Binding to ClpS: one helical binder, mutation by mutation

The surface in question lies where a helix of the target, carrying several acidic side chains, meets strands and loops that offer greasy side chains and exposed backbone. The target is ClpS, the ATP-dependent Clp protease adapter protein, from Pelagibacterium. The binder is a small protein of three helices.

Target sequence: MSDTSTKQRTQTKLKTARPKLHKVILINDDYTPREFVVKVLESVFRLAEPQAESIMMTAHQKGAAVIAVYTKEIAETKADEAIELSQQFGFPLMVTTEPEE
Starting binder sequence: NLNDIFTERRVRQLKRNMIRYLNYLKSQVIEALGDDESDLVKKIDELKEKIKKMNYEEVIKYYKEIMKEVAQLIEELKELEEAAAQ

The two are predicted to dock like this:
Amino acid sequence: MSDTSTKQRTQTKLKTARPKLHKVILINDDYTPREFVVKVLESVFRLAEPQAESIMMTAHQKGAAVIAVYTKEIAETKADEAIELSQQFGFPLMVTTEPEE
Amino acid sequence: NLNDIFTERRVRQLKRNMIRYLNYLKSQVIEALGDDESDLVKKIDELKEKIKKMNYEEVIKYYKEIMKEVAQLIEELKELEEAAAQ
């Protein structure tokens, strides 16, 4: 609850001192439909639709966009979930993770 | 292009993710055909080996072509699954 009530951001999981956080990065491709990208961002990353649309458009325009920031394990789990969902729907969505520093 | 979009770390992960997806497609093709020696399985294996041998600069250079080939393989799988359902 505290991570949504006081920190209204995609970077909501910090409660104590931790090792460096990790970004989850959406990489643009020409074959995953924009609407599907938005659905992944909403369902896997629990983003509100306006933010998901903004991130999708940033990836389209710039080639990549930061989806969210988590601890390393969570970032990797979320990236895997996005990739697996994309596989189930037959799309080649590309998601990576990297340290925030 | 060597801009901030395609850092070496991102390219390593893209390479792994491409191979992971091709492994998934291969498993689906084998399931649909009951056969691991089809022309489609061979196409998938050839693309996987080509990607495995690419260095960082080659993955960036051929990113759009690789994704086009992956998309074509996805379509071939869909056609195969439709034919098998009849």

All the structures here are predicted, and the verdicts on binding are computed from them; nothing has been measured.

In the starting model, helix 1 and helix 3 of the binder make the contacts. On helix 1, R9, R10, Q13, L14 and N17 run along the target's strand from V95 to P99, while R20 reaches the acidic residues D80 and E84. Y21 joins helix 3 residues such as M67 and I74 around the target's loop residues F91, P92 and M94. Each round below changes the best design so far, and a mutation is carried forward only if the new design is predicted to bind better.

1. In the computational model, does I5L, near the start of the binder's helix 1, tighten or loosen the complex with the target?
Result: It loosens the predicted complex, by a large margin, so I5 stays. I5 rests against the target's G63, and L5 keeps no lasting contact there. Both side chains are greasy and equal in size, but isoleucine branches right beside the backbone and leucine one carbon further out. The likely inference is that this spot is sensitive to shape.

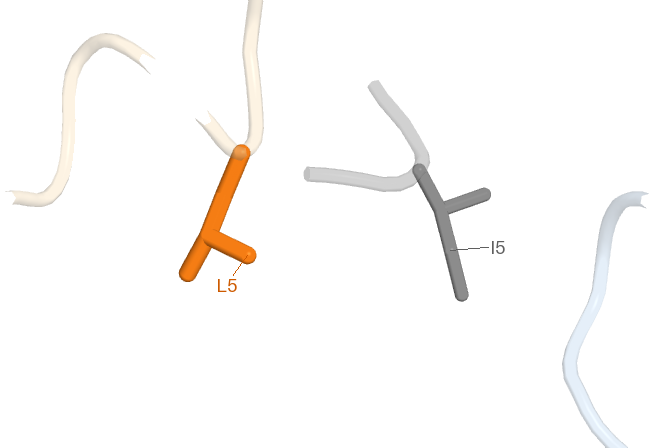
I5L in close-up, with the old side chain gray and the new one orange, the old binder laid onto the new pose; no target residue is close enough to be drawn in blue. Dashes in these pictures mark polar contacts in a single prediction; the text counts only contacts that most of the models share.

2. Does R20L, further along helix 1, raise, lower or preserve binding to the target?
Result: The model says it lowers it, plainly, and R20 is retained. R20 forms salt bridges with the target's D80 and E84. L20 has no charge and finds no stable partner, and the binder's M67 also loses its contact with the target's D29. The probable reason is that a greasy side chain cannot answer two acids.

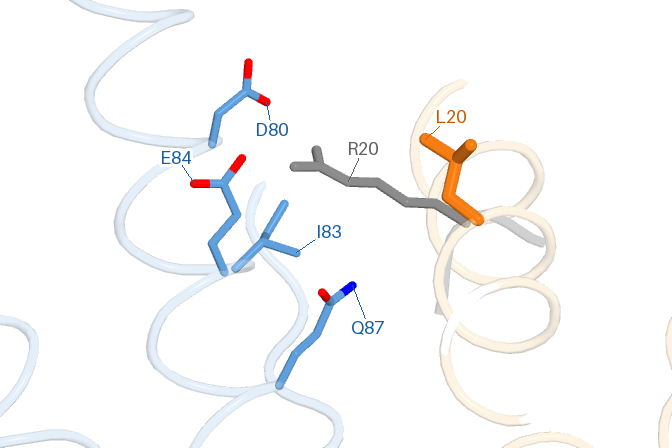
R20L in close-up, with the target's D80, I83, E84 and Q87.

3. Is binding better after R20H + Y21V on helix 1 and M67W on helix 3, or not?
Result: Not; it is predicted to be much worse, and the best design so far is unchanged. Before the change, R20 pairs with the target's D80 and E84. Y21 lies against Q87, F91 and P92 and hydrogen-bonds to the backbone of F91, and M67 touches D29, Y31, P92 and M94. The model no longer places the triple variant reliably, so its new contacts cannot be read. Three mutations arrive together, and this round alone cannot divide the blame among them.

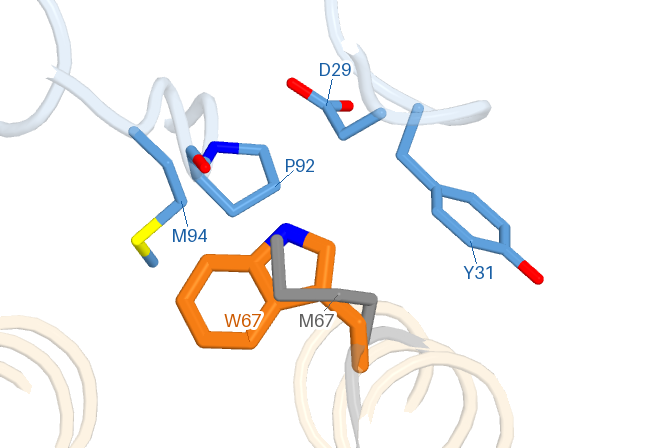
M67W in close-up, the variant laid onto the earlier design's pose, with the target's D29, Y31, P92 and M94.

4. What's the binding verdict on Q13N + N17S on helix 1 together with A71L on helix 3?
Result: Unfavorable: much weaker binding is predicted, and none of the three is kept. Q13 touches the target's T96 and hydrogen-bonds to the backbone of T97, N17 hydrogen-bonds to the backbone of V95, and A71 sits against Y31. The variant's pose is too uncertain to show what replaces these contacts. Both helix 1 replacements are shorter, which may cost them their reach to the strand, while L71 is bulkier than alanine. The round does not separate these effects.

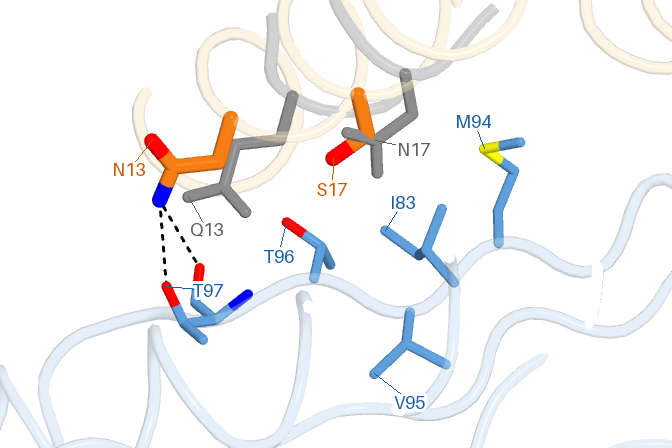
Q13N and N17S in close-up, with the target's I83, M94, V95, T96 and T97.

5. Is the I5E + R20I + A71E variant, changed at two positions on helix 1 and one on helix 3, an improvement over the best design so far for binding the target?
Result: No, it's a long step backward in the prediction, and the earlier residues remain. The starting side chains touch G63 (I5), pair with D80 and E84 (R20) and rest on Y31 (A71), all on the target. With the mutations in place, the binder has no dependable predicted position. R20I removes the positive charge facing the acids, as R20L did, so it may contribute, but the shares of I5E and A71E remain unknown.

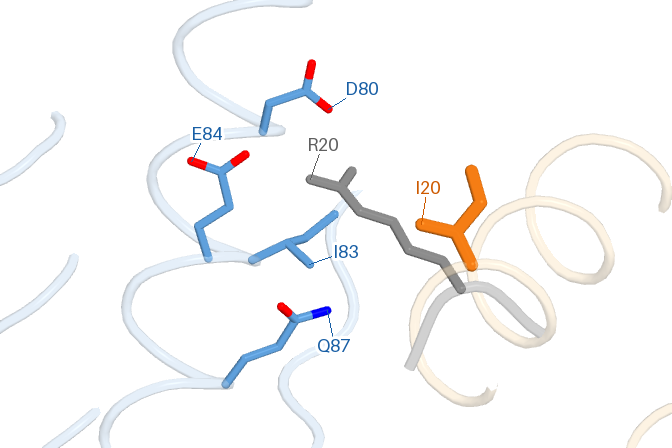
R20I in close-up, the variant laid onto the earlier design's pose, with the target's D80, I83, E84 and Q87.

6. In the computational model, does Y21V alone, on helix 1, tighten or loosen the complex with the target?
Result: Neither; the modelled complex is about as strong as before, and Y21 stays. The tyrosine's contacts with the target's Q87, F91 and P92, and its hydrogen bond to the backbone of F91, give way to slight touches on Q87 and M94. Elsewhere the binder's N17 now meets M94 and I74 meets F91. These gains may offset the loss of the larger, aromatic side chain. Y21V alone is therefore an unlikely sole cause of the collapse in round 3.

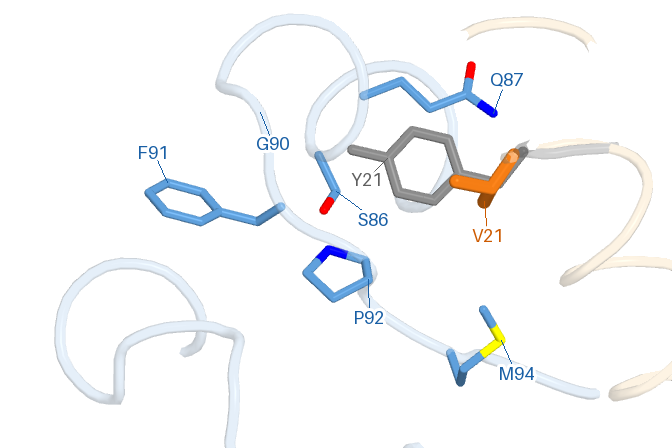
Y21V in close-up, with the target's S86, Q87, G90, F91, P92 and M94.

7. Does K64R, on helix 3, raise, lower or preserve binding to the target?
Result: It lowers it, plainly, in the prediction, so K64 is kept. K64 only brushes the target's D30, whereas R64 forms a salt bridge with it. Meanwhile the binder's M67 loses its contact with D29. A new salt bridge would ordinarily be expected to help, so the contacts do not really explain this result.

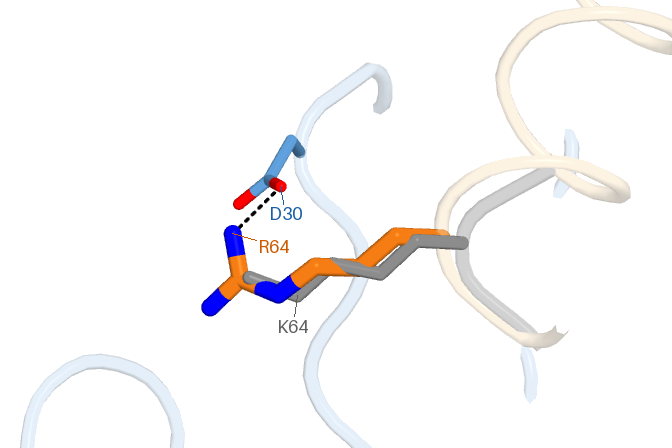
K64R in close-up, with the target's D30.

8. Is binding better after Y24M, on helix 1, or not?
Result: Not better; the prediction is essentially unchanged, and Y24 stays. Y24 lies against the target's Q87, and M24 keeps that contact while adding E84. Along the strand, T7 gains a hydrogen bond to E98 and R10 touches T96, but R9 loses its contacts with T97 and E98, and Q13 loses T96. N17 also gains I83. The likely inference is that methionine is long enough to cover Q87 without an aromatic ring, with the other shifts roughly cancelling.

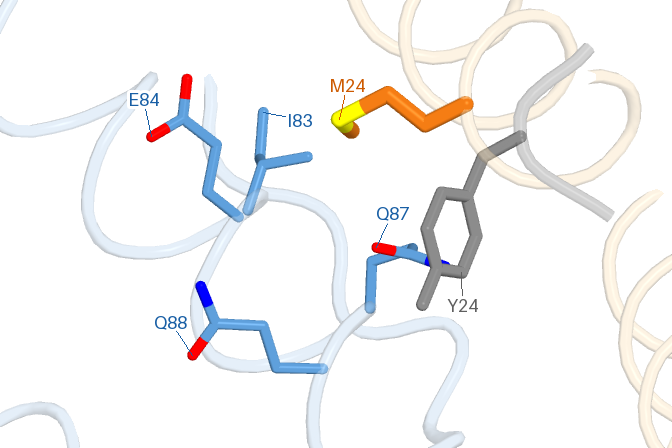
Y24M in close-up, with the target's I83, E84, Q87 and Q88.

9. What's the binding verdict on R10Q, on helix 1?
Result: Unfavorable: binding is predicted to be far weaker, and R10 remains. This arginine does two jobs, lying against the target's I25 and forming a salt bridge with E98. With Q10 the model cannot settle on a trustworthy placement for the binder. Glutamine is polar but uncharged, so the loss of the charge pairing with E98 is the probable reason.

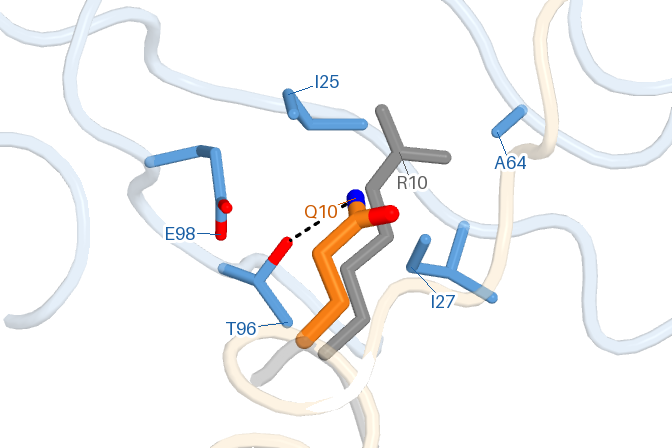
R10Q in close-up, with the target's I25, I27, A64, T96 and E98.

10. Is the K68Y variant, changed on helix 3, an improvement over the best design so far for binding the target?
Result: No, it's predicted to be on par, so K68 is retained. Lysine and tyrosine both rest against the target's Y31, and no other contact changes. An aromatic ring might be expected to suit Y31, yet the model shows no benefit. Contact with the ring seems to be enough here, whichever of the two side chains supplies it.

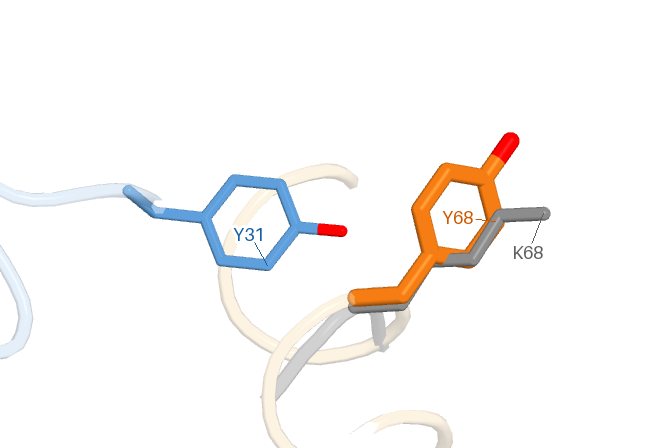
K68Y in close-up, with the target's Y31.

11. In the computational model, does I5V, on helix 1, tighten or loosen the complex with the target?
Result: It tightens the predicted complex, plainly, and V5 is carried forward. The contact with the target's G63 is the same before and after, so the contacts do not explain the gain. Valine, like isoleucine but unlike leucine, branches right beside the backbone. That shared shape may be why V5 is tolerated where L5 was not, though it does not say why V5 does better than I5.

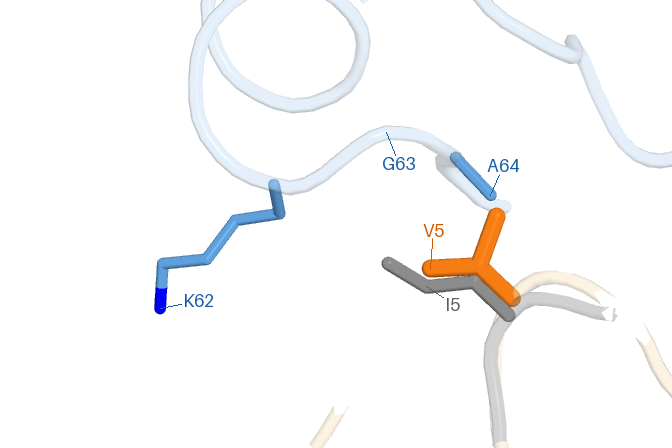
I5V in close-up, with the target's K62, G63 and A64.

12. With V5 in place, does R9E, on helix 1, raise, lower or preserve binding to the target?
Result: It raises it, plainly, according to the model, and E9 joins the best design so far. R9 hydrogen-bonds to the backbone of the target's T97 and touches E98 and P99. E9 keeps only the contact with E98, an acid beside an acid, which is no obvious advantage. Its neighbors do more: R10 now touches E98, and Q13 adds contact and a hydrogen bond with T97. Those gains may outweigh what R9 gave up.

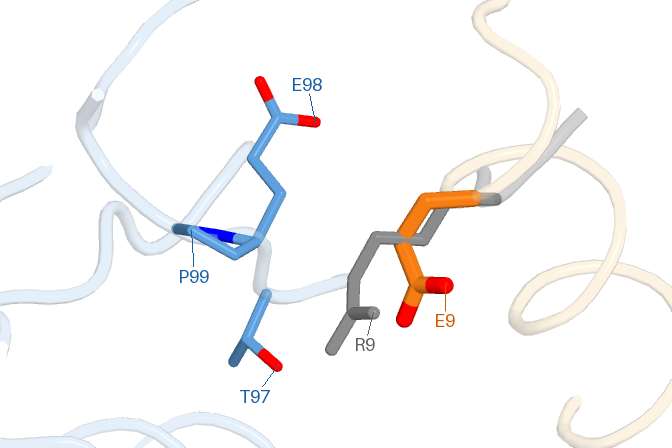
R9E in close-up, with the target's T97, E98 and P99.

13. Is binding better after N17R, on helix 1, or not?
Result: Not better; predicted binding is about the same, and N17 stays for now. N17 touches the target's I83 and hydrogen-bonds to the backbone of V95. R17 keeps I83, adds T96 and forms a salt bridge with D80. Nearby, E9 gains P99, Y21 gains I83, and the backbone of L14 hydrogen-bonds to T96. Against that, Q13 loses its contact with T96 and its hydrogen bonds to T97. The new charge pairing may simply be paid for by those losses.

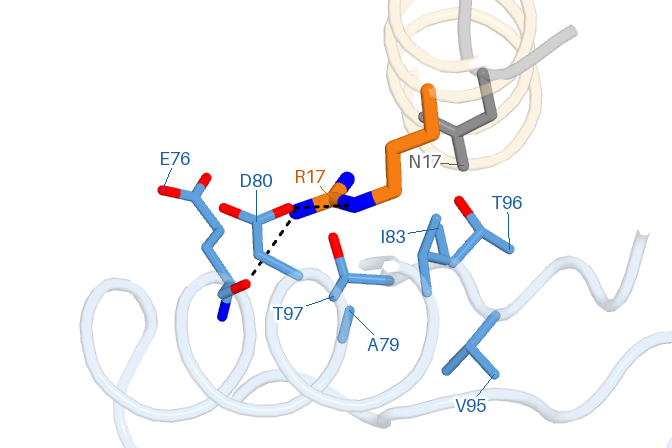
N17R in close-up, with the target's E76, A79, D80, I83, V95, T96 and T97.

14. What's the binding verdict on Q13R + N17R on helix 1 together with V70M on helix 3?
Result: Favorable: plainly stronger binding is predicted, and all three mutations are carried forward. R13 still contacts the target's T97, and adds a hydrogen bond to H22 and a salt bridge with E76, despite lying near the positively charged K72. R17 pairs with E76 and D80 and keeps I83. The binder's R16 also reaches E76, while E9 loses E98. M70 adds only a light touch on M94 to the one on P92. More positive charge facing the acidic helix is a plausible reason, but the round does not isolate any one mutation.

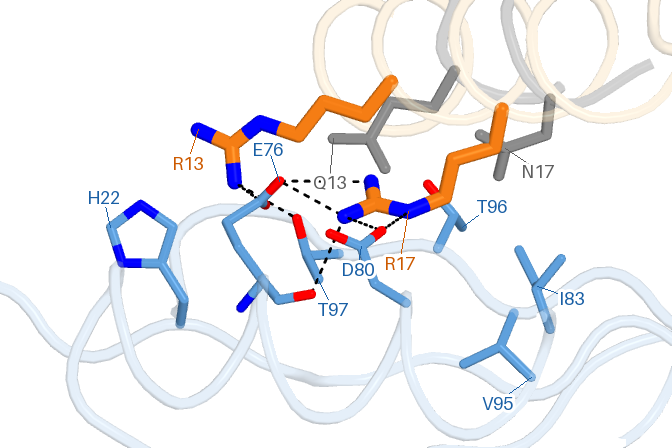
Q13R and N17R in close-up, with the target's H22, E76, D80, I83, V95, T96 and T97.

15. Is the E46K variant, changed on helix 2, an improvement over the best design so far for binding the target?
Result: No, it's predicted to be on par, and E46 is kept. Neither the glutamate nor the lysine has a lasting contact with the target. Reversing the charge here probably matters little because the position lies outside the interface.

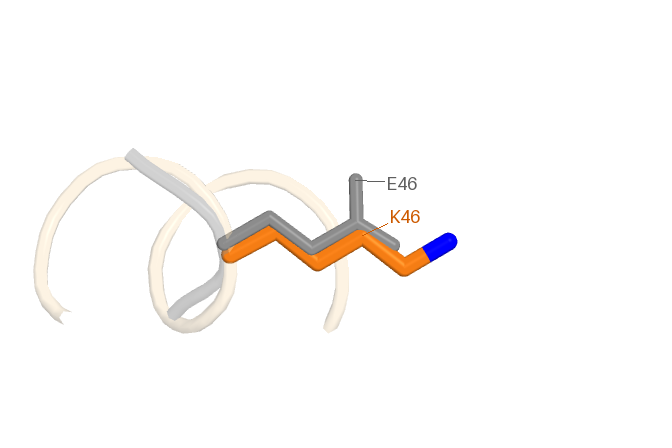
E46K in close-up; no target residue is close enough to be drawn.

16. In the computational model, does I19V, on helix 1, tighten or loosen the complex with the target?
Result: Neither; the modelled complex is effectively unchanged, and I19 stays. Although helix 1 carries much of the interface, this position makes no steady contact with the target in either version. Valine is also only slightly smaller than isoleucine and just as greasy, so a small effect is unsurprising.

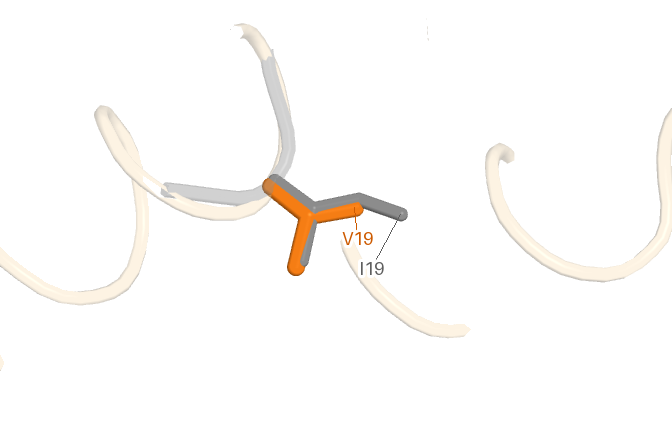
I19V in close-up; no target residue is close enough to be drawn.

17. Does M18L, on helix 1, raise, lower or preserve binding to the target?
Result: It preserves it, in the prediction, so M18 remains. Methionine and leucine both lie against the target's M94, and the binder's M70 gains contact with P92 without a clear benefit. The likely inference is that M94 accepts either of these greasy side chains.

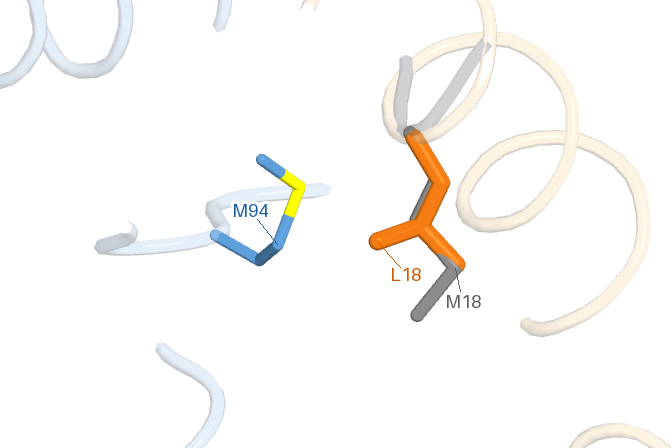
M18L in close-up, with the target's M94.

The best design overall is the one from round 14, carrying I5V + R9E + Q13R + N17R + V70M. It is predicted to bind far better than the starting design.

Final binder sequence: NLNDVFTEERVRRLKRRMIRYLNYLKSQVIEALGDDESDLVKKIDELKEKIKKMNYEEVIKYYKEIMKEMAQLIEELKELEEAAAQ

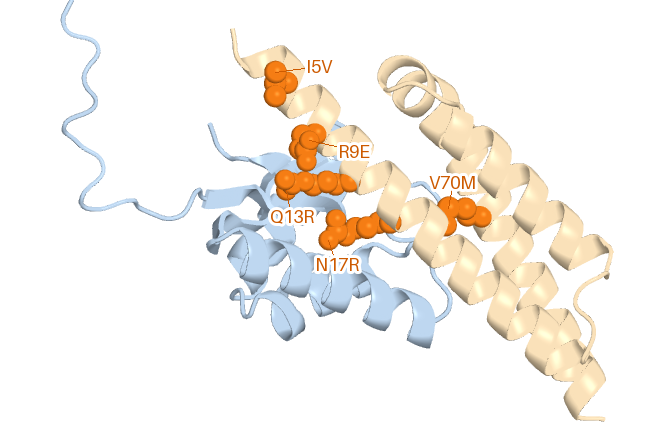
The whole final complex, with the target pale blue, the binder pale orange, and the side chains that differ from the start shown as orange spheres.

What this target wants from a binder, as far as the predictions go, is positive charge facing its acids. R10 pairs with the target's E98, and R20 with D80; replacing either alone with an uncharged side chain is predicted to weaken binding. R13, R16 and R17 extend the pattern to E76 and D80. N17R alone brought no gain, however, so the benefit at positions 13 and 17 is known only from their combination with V70M. Nor is added charge always favored, since K64R lost ground despite a new salt bridge with D30.

The second need is greasy or aromatic cover over the target's F91, P92 and M94, supplied by Y21, M18, M67 and I74. Some exchange is tolerated: M18L and, in the starting design, Y21V are predicted to be neutral. At position 24 a side chain long enough to cover Q87 suffices, and at 68 either lysine or tyrosine serves beside Y31.

Near G63, position 5 favors valine over isoleucine and disfavors leucine. At position 9, glutamate is favored over arginine, though its own contacts do not show why.

The predictions advise against removing the charge at R10 or R20. They also urge caution with the combinations that shortened Q13 and N17, enlarged A71 or replaced M67, because those designs fared much worse and the responsible mutation was never isolated.